The target is large ribosomal subunit protein uL24 from Latilactobacillus sakei subsp. sakei: MFVKTGDKVKVISGKDKGKEGTIIKAMPKEGRVVVEGINTIKKHVKPNAQNPNGGIVDTEASIDASNVMLIDPSNNEATRVGYKVVDGKKVRVSKKTGESIDK

The starting design is a 75-residue minibinder: GLSEDDQELLRILKRMARNYKKAKKEGKKERAEILLNYMEMIGRELKDPKRVLEELIFEFPEAKEEIEEIIKRLQ

The predicted pose of the binder on its target:
Amino acid sequence: MFVKTGDKVKVISGKDKGKEGTIIKAMPKEGRVVVEGINTIKKHVKPNAQNPNGGIVDTEASIDASNVMLIDPSNNEATRVGYKVVDGKKVRVSKKTGESIDK
Amino acid sequence: GLSEDDQELLRILKRMARNYKKAKKEGKKERAEILLNYMEMIGRELKDPKRVLEELIFEFPEAKEEIEEIIKRLQ
């Protein structure tokens, strides 16, 4: 998947378009991501060990990975991602700069 | 048969192809290009890209030319 946990991303489609956040969970088998502060929903939870009284909690729901663009950490700009082979290994590169995103 | 990893990636590819078709129908050219780029990147993770992408063409024949271009770029 072109993004991974810890990447900063910009939302480019949907209700949160224009917002930015850090991926807190990547779901490559589903092609979805959970982004901090994005797609926040309220859930009623029954009493449990983490919430002994239950109640309403805020949580981020996943969004389609195609709804985000990677923010290149080197220049803080949203970019499409490509791959380049360096020393026989695929590394992610910015399509905007051609520079490696992975370090 | 397809590997388990390629079966999972094919499901994602089918979703991206449906979204691409919708973006094209709505005239959203930038969205369509982002979706094609994502499909190409998924294609680079496939163990058997020709077989998987030919199955995608079978299900989405209206995107045949675009998917064939992805196959060429993977070569």

The binder meets the target with two helices. On the first, Glu8 and Ile12 lie against target Lys29, Glu30 and Gly31, Arg15 pairs with target Asp64, and Met16 touches target Ser66. On the second, Arg31 hydrogen bonds to target Ser66 and Asn67, Ile34 rests on target Ile12 and Met69, and Tyr38, Met41 and Arg44 cover a surface that includes target Phe2, Val81 and Tyr83.

All structures and outcomes here are computed predictions, untested by experiment. Each trial makes substitutions in the working design, meaning the best binder so far, and is compared with it.

Q: What does Tyr38Gln, in the second helix, do to the starting design?

A: Predicted affinity falls sharply. The tyrosine lies against target Phe2, Ala65 and Ser66, and with glutamine the binder can no longer be placed reliably. In this design, the broad aromatic contact may be needed to seat the helix.

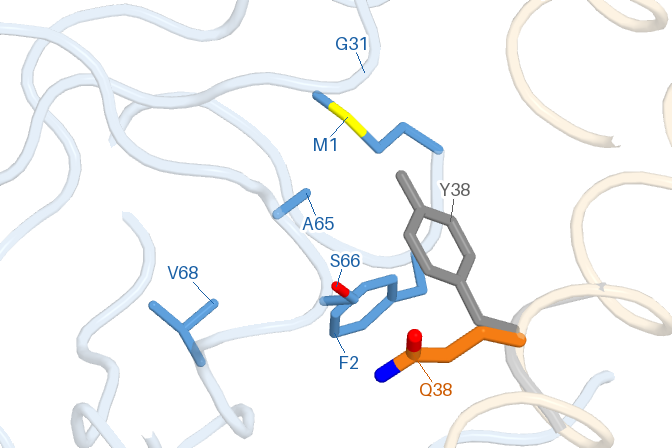
Tyr38Gln laid onto the earlier pose near target Phe2, Ala65 and Ser66, with the old side chain gray, the new one orange and target residues blue. Each close-up shows one of several predicted models, with close polar atoms joined by dashes; the text counts only contacts that most of the models share.

Q: How does Met41Asp, one turn along, fare?

A: It scores far below the working design. Methionine nestles among target Phe2, Val81 and Tyr83, whereas the aspartate variant has no dependable bound structure. A likely reason is the cost of taking a short, charged side chain out of water and putting it against a hydrophobic patch.

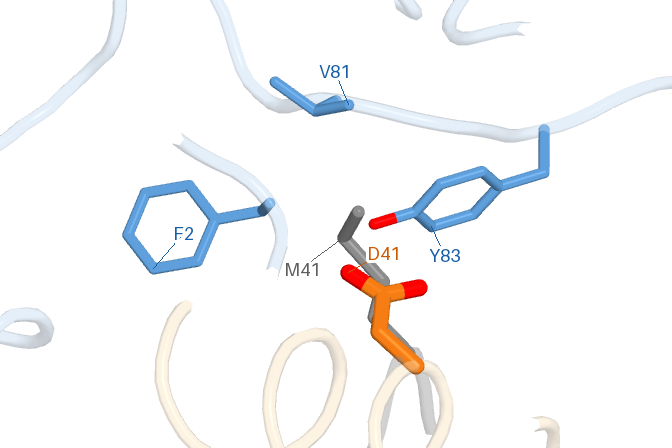
Met41Asp beside target Phe2, Val81 and Tyr83.

Q: What about Tyr38Lys?

A: This is a much poorer predicted binder, and its position on the target is uncertain. Lysine is long, but it lacks the flat ring that meets target Phe2 and brings a charge that may be hard to accommodate there.

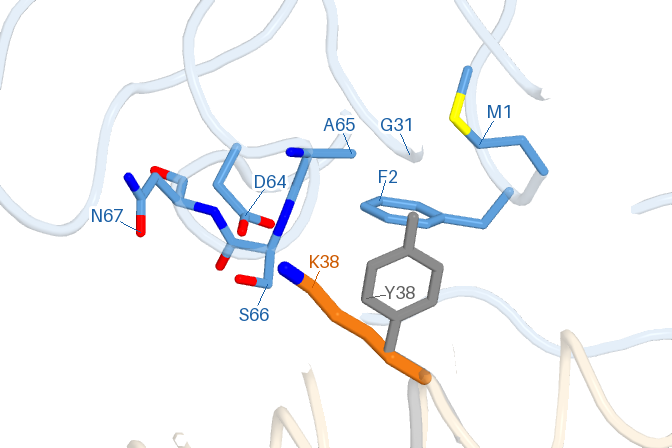
Tyr38Lys laid onto the earlier pose, near target Phe2, Ala65 and Ser66.

Q: What happens with Arg15Asn + Arg31Tyr, one substitution in each helix?

A: The pair comes out far behind in the prediction, with no trustworthy placement. Binder Arg15 forms a salt bridge with target Asp64 and hydrogen bonds to the backbone of target Glu30 and Gly31. Binder Arg31 bonds to the target's Ser66 backbone and to Asn67. Both arginines go at once, so the loss cannot be assigned to either.

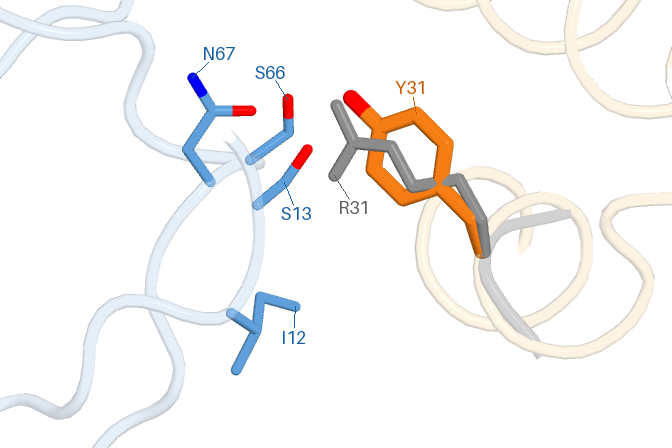
Arg31Tyr laid onto the earlier pose, near target Ser66 and Asn67.

Q: And Arg15Gln on its own?

A: It is predicted to be very harmful, leaving the binding mode unresolved. Glutamine can donate hydrogen bonds, but it is neutral and shorter than arginine. It cannot form the salt bridge to target Asp64 and probably struggles to reach the target backbone at Glu30 and Gly31.

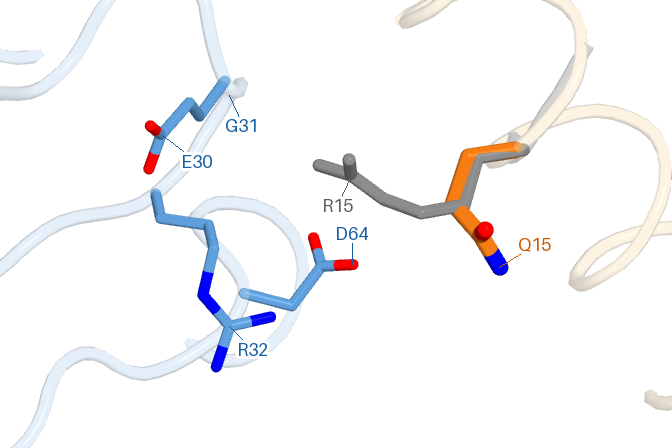
Arg15Gln laid onto the earlier pose, near target Glu30, Gly31 and Asp64.

Q: What is the effect of Asn19Lys, in the first helix?

A: Predicted affinity rises greatly. Asparagine only grazes target Asp64 and Ser66, while the longer lysine lies against Asp64 and forms a salt bridge with it. Reach and positive charge plausibly explain the gain, as lysine joins binder Arg15 around the same carboxylate. Asn19Lys is carried into the working design.

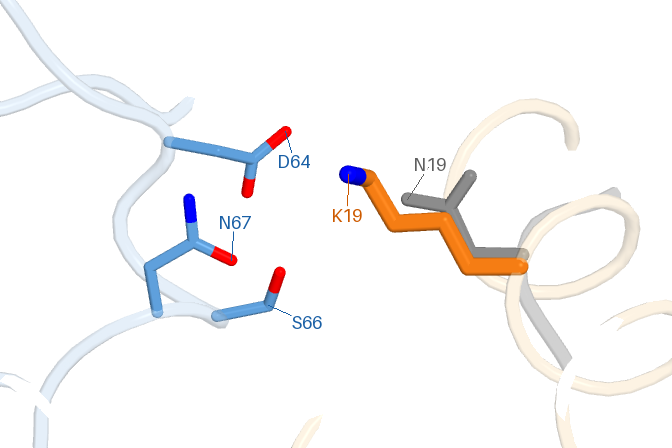
Asn19Lys beside target Asp64, Ser66 and Asn67.

Q: How does Glu8Val + Arg44Gln compare?

A: It scores above the working design, and both substitutions are kept. In the first helix, valine touches target Lys29 as glutamate does. In the second, glutamine preserves the contact with target Tyr83 and the hydrogen bond from the binder backbone to target Lys90. These similar contacts do not explain the gain. Removing a positive charge near Lys90 might help, but the trial isolates neither substitution.

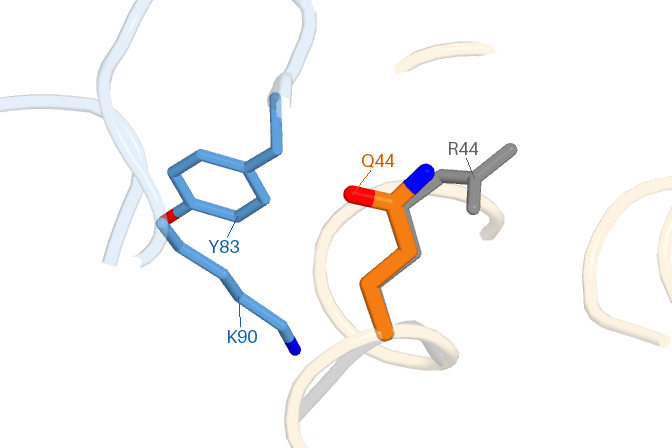
Arg44Gln beside target Tyr83 and Lys90.

Q: What does Tyr38Gln do in the current working design?

A: It comes out ahead in the prediction and is carried forward. Glutamine stays against target Phe2 and Ser66, gives up Ala65, and adds a hydrogen bond to the backbone of target Val68. Elsewhere, binder Lys19 gains hydrogen bonds to target Ser66 and Asn67, and binder Ile34 regains contact with target Met69. Binder Arg31 loses a bond to target Ser66, and binder Asn37 parts from target Lys95.

The same substitution is predicted to be very harmful in the starting design, so its value depends on context. Perhaps the intervening substitutions hold the binder well enough for a smaller, polar residue to settle here.

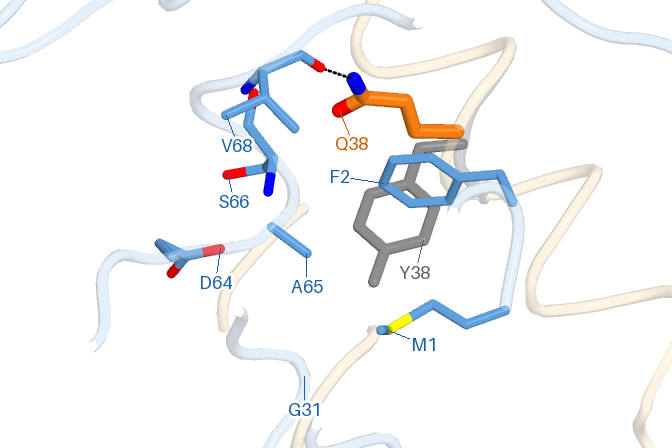
Tyr38Gln beside target Phe2, Ser66 and Val68.

Q: What follows from Ile12Val, in the binder's first helix?

A: It is predicted to be harmless, with no clear gain, so isoleucine stays. Both branched side chains rest against target Glu30 and Gly31, which suggests that isoleucine's extra carbon adds little.

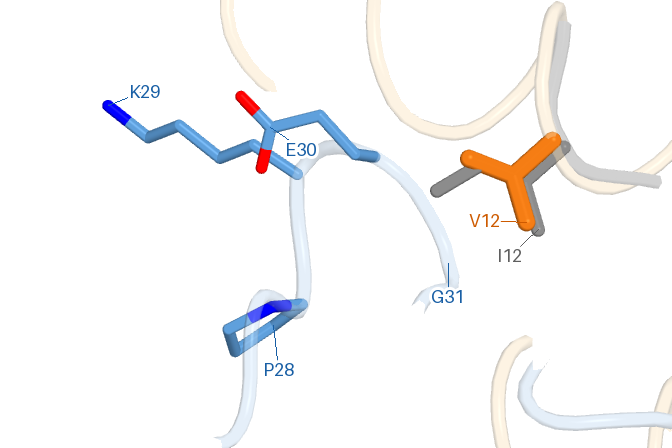
Ile12Val beside target Glu30 and Gly31.

Q: How does the working design respond to Gln38Lys?

A: Predicted affinity falls steeply, and the bound arrangement becomes uncertain. Glutamine fits against target Phe2 and Ser66 while bonding to the Val68 backbone. Lysine fares badly here in both backgrounds, consistent with a site that takes a neutral amide more readily than a positive charge.

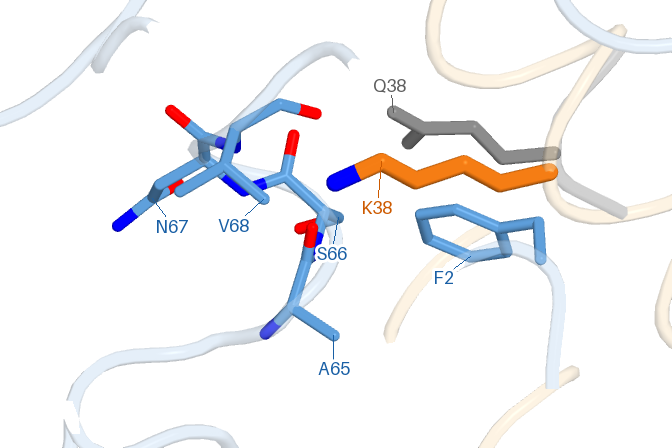
Gln38Lys laid onto the earlier pose, near target Phe2, Ser66 and Val68.

Q: What about Asn37Ser, in the second helix?

A: It scores about level with the working design, which keeps asparagine. Serine retains both the contact with target Arg80 and the hydrogen bond to the backbone of target Val81. Either small polar side chain appears able to fill this role.

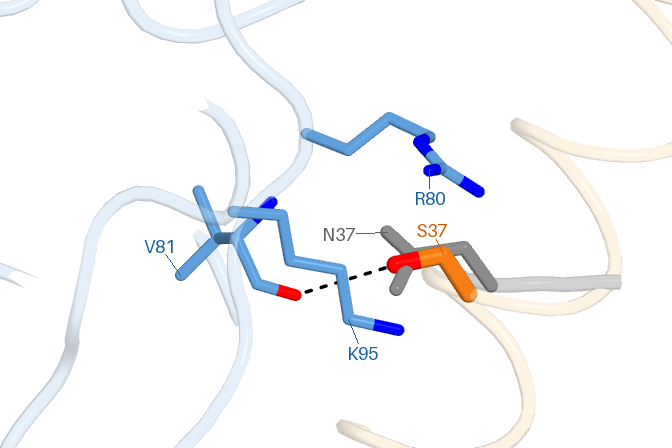
Asn37Ser beside target Arg80, Val81 and Lys95.

Q: What comes of Gln38Ile + Glu45Gln, both in the second helix?

A: The result is a far poorer predicted binder that cannot be positioned with confidence. Isoleucine's side chain cannot supply the hydrogen bond from binder Gln38 to the target's Val68 backbone. Glutamine removes the charge of binder Glu45, which bonds to the backbone of target Met1. Either change could be responsible.

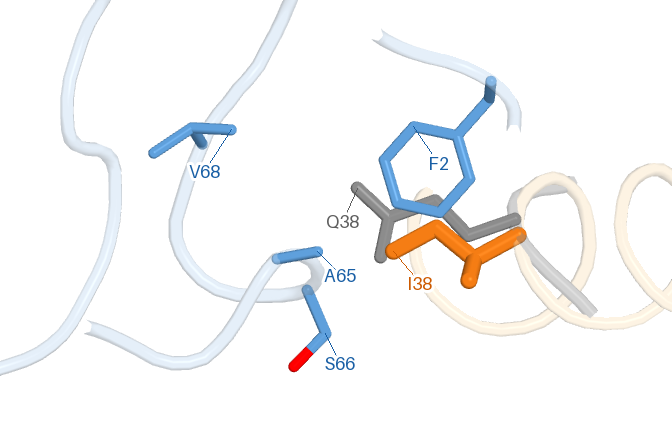
Gln38Ile laid onto the earlier pose, near target Phe2, Ser66 and Val68.

Q: And Glu45Asp alone?

A: Predicted affinity is essentially unchanged, and glutamate stays. Aspartate is shorter but still bonds to the backbone of target Met1, so the start of the target chain seems to accept a carboxylate at either length.

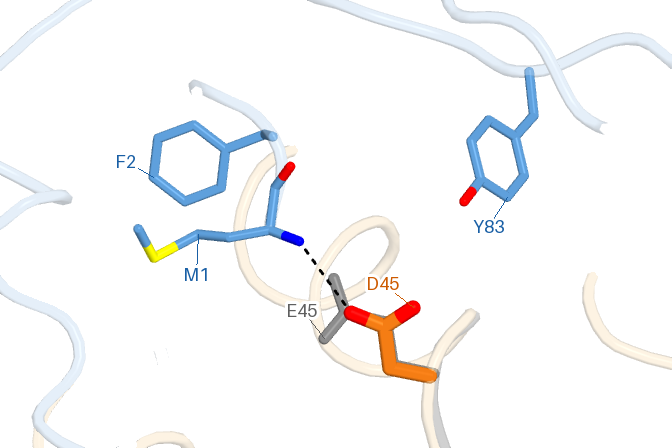
Glu45Asp beside target Met1, Phe2 and Tyr83.

Q: How does Met41Glu + Gln44Tyr fare?

A: It comes out far behind in the prediction. Glutamate still touches target Phe2 and Val81 and adds a hydrogen bond to the Val81 backbone, but loses methionine's contacts with Gly82 and Tyr83. The new tyrosine stays against target Tyr83 and keeps the backbone bond to target Lys90, without glutamine's side-chain bond to it. Binder Ile34 also leaves target Arg80, and binder Asn37 loses its bond to target Val81. Charge on the hydrophobic patch is a plausible cause, as with Met41Asp, though the tyrosine may contribute.

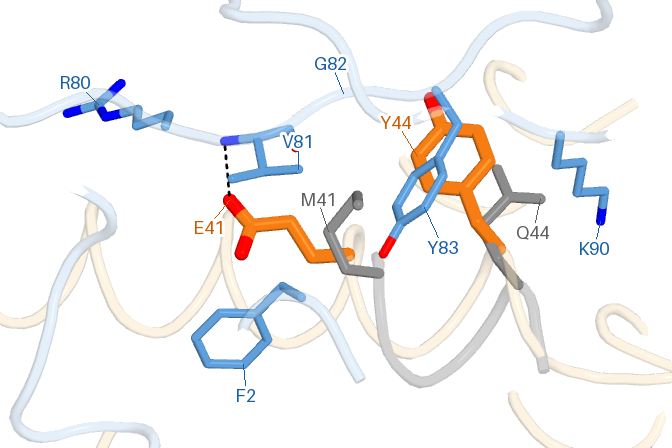
Met41Glu + Gln44Tyr beside target Phe2, Val81, Tyr83 and Lys90.

Q: What is the effect of Asn37Leu?

A: It is predicted to be very harmful. Leucine touches target Arg80 and Lys95 but cannot make asparagine's hydrogen bond to the Val81 backbone. Binder Ile34 loses contact with target Arg80 and binder Gln44 loses its side-chain bond to target Lys90, although binder Glu45 gains a bond to target Tyr83. Since serine is tolerated, position 37 seems to need a small hydrogen-bonding group.

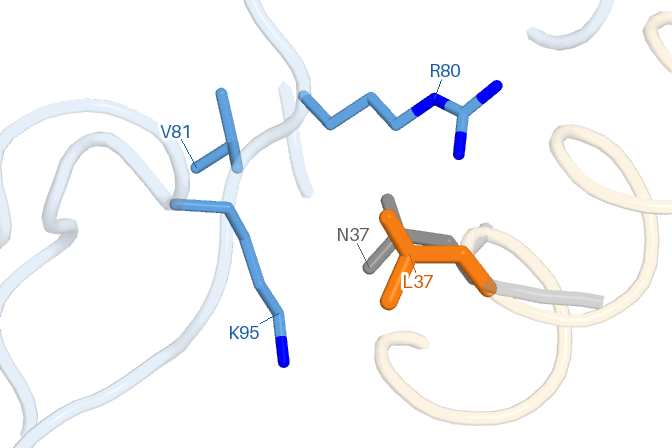
Asn37Leu beside target Arg80, Val81 and Lys95.

Q: What happens with Arg15Glu + Leu35Asn?

A: The variant scores far below the working design, and no reliable complex emerges. Glutamate puts a negative charge where arginine pairs with target Asp64, probably turning attraction into repulsion. Binder Leu35, in the second helix, only brushes target Ser66, but replacing it could disturb the binder's own packing. The two effects cannot be separated.

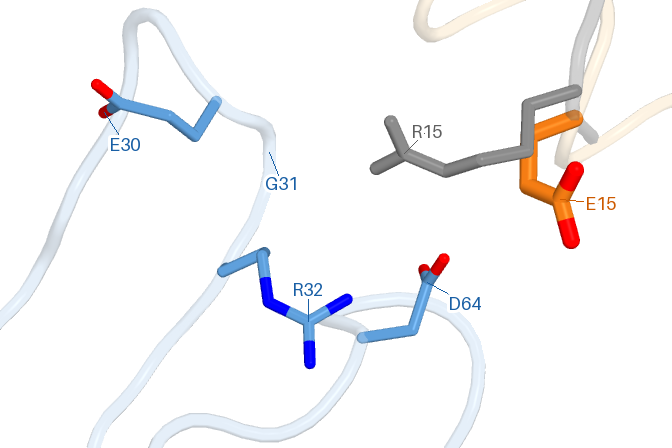
Arg15Glu laid onto the earlier pose, near target Glu30, Gly31 and Asp64.

Q: How does Ile12Arg + Gln44Ile compare?

A: Predicted affinity falls a long way. The new arginine bonds to the backbone of target Pro28 and touches Gly31, but no longer meets Glu30. Isoleucine at binder position 44 keeps the contact with target Tyr83 and loses the hydrogen bonding to Lys90. Binder Lys19, Ile34 and Met41 also lose their links to target Asn67, Arg80 and Tyr83, respectively. These scattered losses seem to outweigh the new bond, whichever substitution causes them.

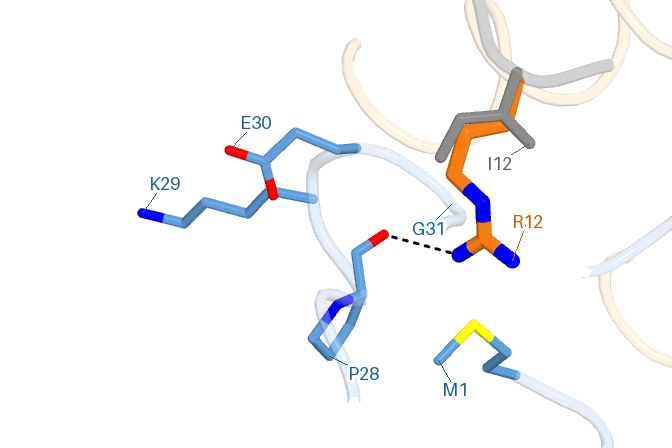
Ile12Arg beside target Pro28, Glu30 and Gly31.

Q: What does Arg15Thr do?

A: It makes a poorer predicted binder. Threonine only skims target Asp64, and the salt bridge and the hydrogen bonds to the target backbone at Glu30 and Gly31 disappear. As with the other replacements here, the missing length and positive charge are the likely explanation.

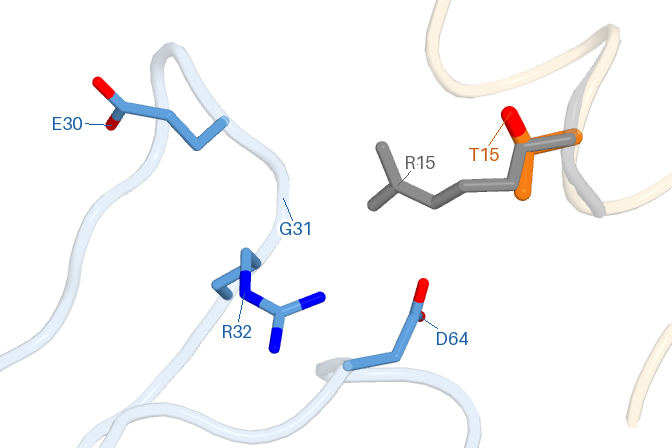
Arg15Thr beside target Glu30, Gly31 and Asp64.

Q: What about Ile42Trp, in the second helix?

A: It comes out behind in the prediction. Isoleucine sits against target Met1 and Phe2. Tryptophan keeps Met1 and reaches target Pro28 and Gly31, but loses Phe2. A compact fit against that aromatic ring may be worth more than a wider reach.

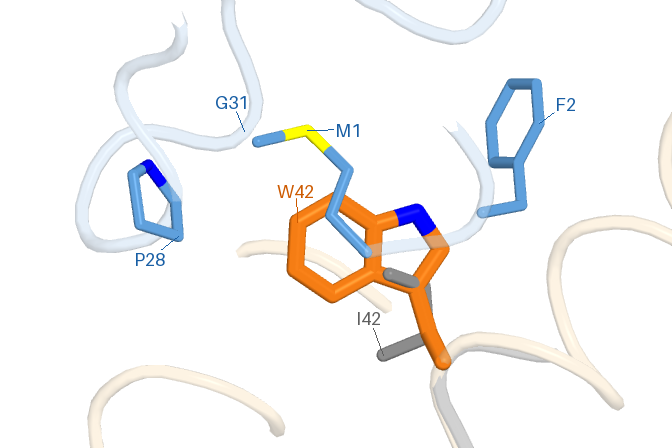
Ile42Trp beside target Met1, Phe2, Pro28 and Gly31.

The best design of the series carries Glu8Val + Asn19Lys + Tyr38Gln + Arg44Gln. It is a far better predicted binder than the start, and its interface is modelled with confidence.

Its sequence is: GLSEDDQVLLRILKRMARKYKKAKKEGKKERAEILLNQMEMIGQELKDPKRVLEELIFEFPEAKEEIEEIIKRLQ

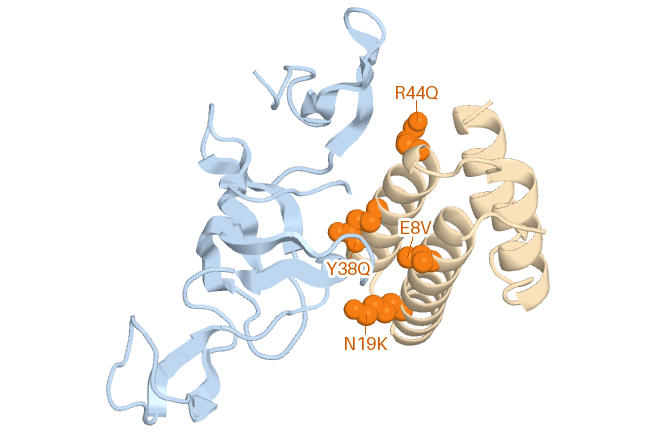
The whole final complex, with the target pale blue, the binder pale orange and the side chains that differ from the start as orange spheres.

Against this target, the predictions favor long, positively charged side chains facing Asp64. Arginine at binder position 15 links that residue to the target backbone at Glu30 and Gly31, and lysine at position 19 adds a salt bridge and bonds to target Ser66 and Asn67. Nearby, binder position 12 takes isoleucine or valine. Binder Met16, Arg31 and Ile34 also line the interface, though none is varied alone.

Around target Phe2, Val81 and Tyr83, the predictions favor hydrophobic side chains of moderate size, with methionine at binder position 41 and isoleucine at 42. Polar binder residues border these and bond to the target backbone: asparagine or serine at 37, glutamate or aspartate at 45, and glutamine at 38, which scores above tyrosine only in the design already carrying Val8, Lys19 and Gln44. Val8 and Gln44 are supported only as a pair.

The predictions argue against shortening or neutralizing binder Arg15, and against negative charge at position 41, lysine at 38, leucine at 37 and the bulk of tryptophan at 42.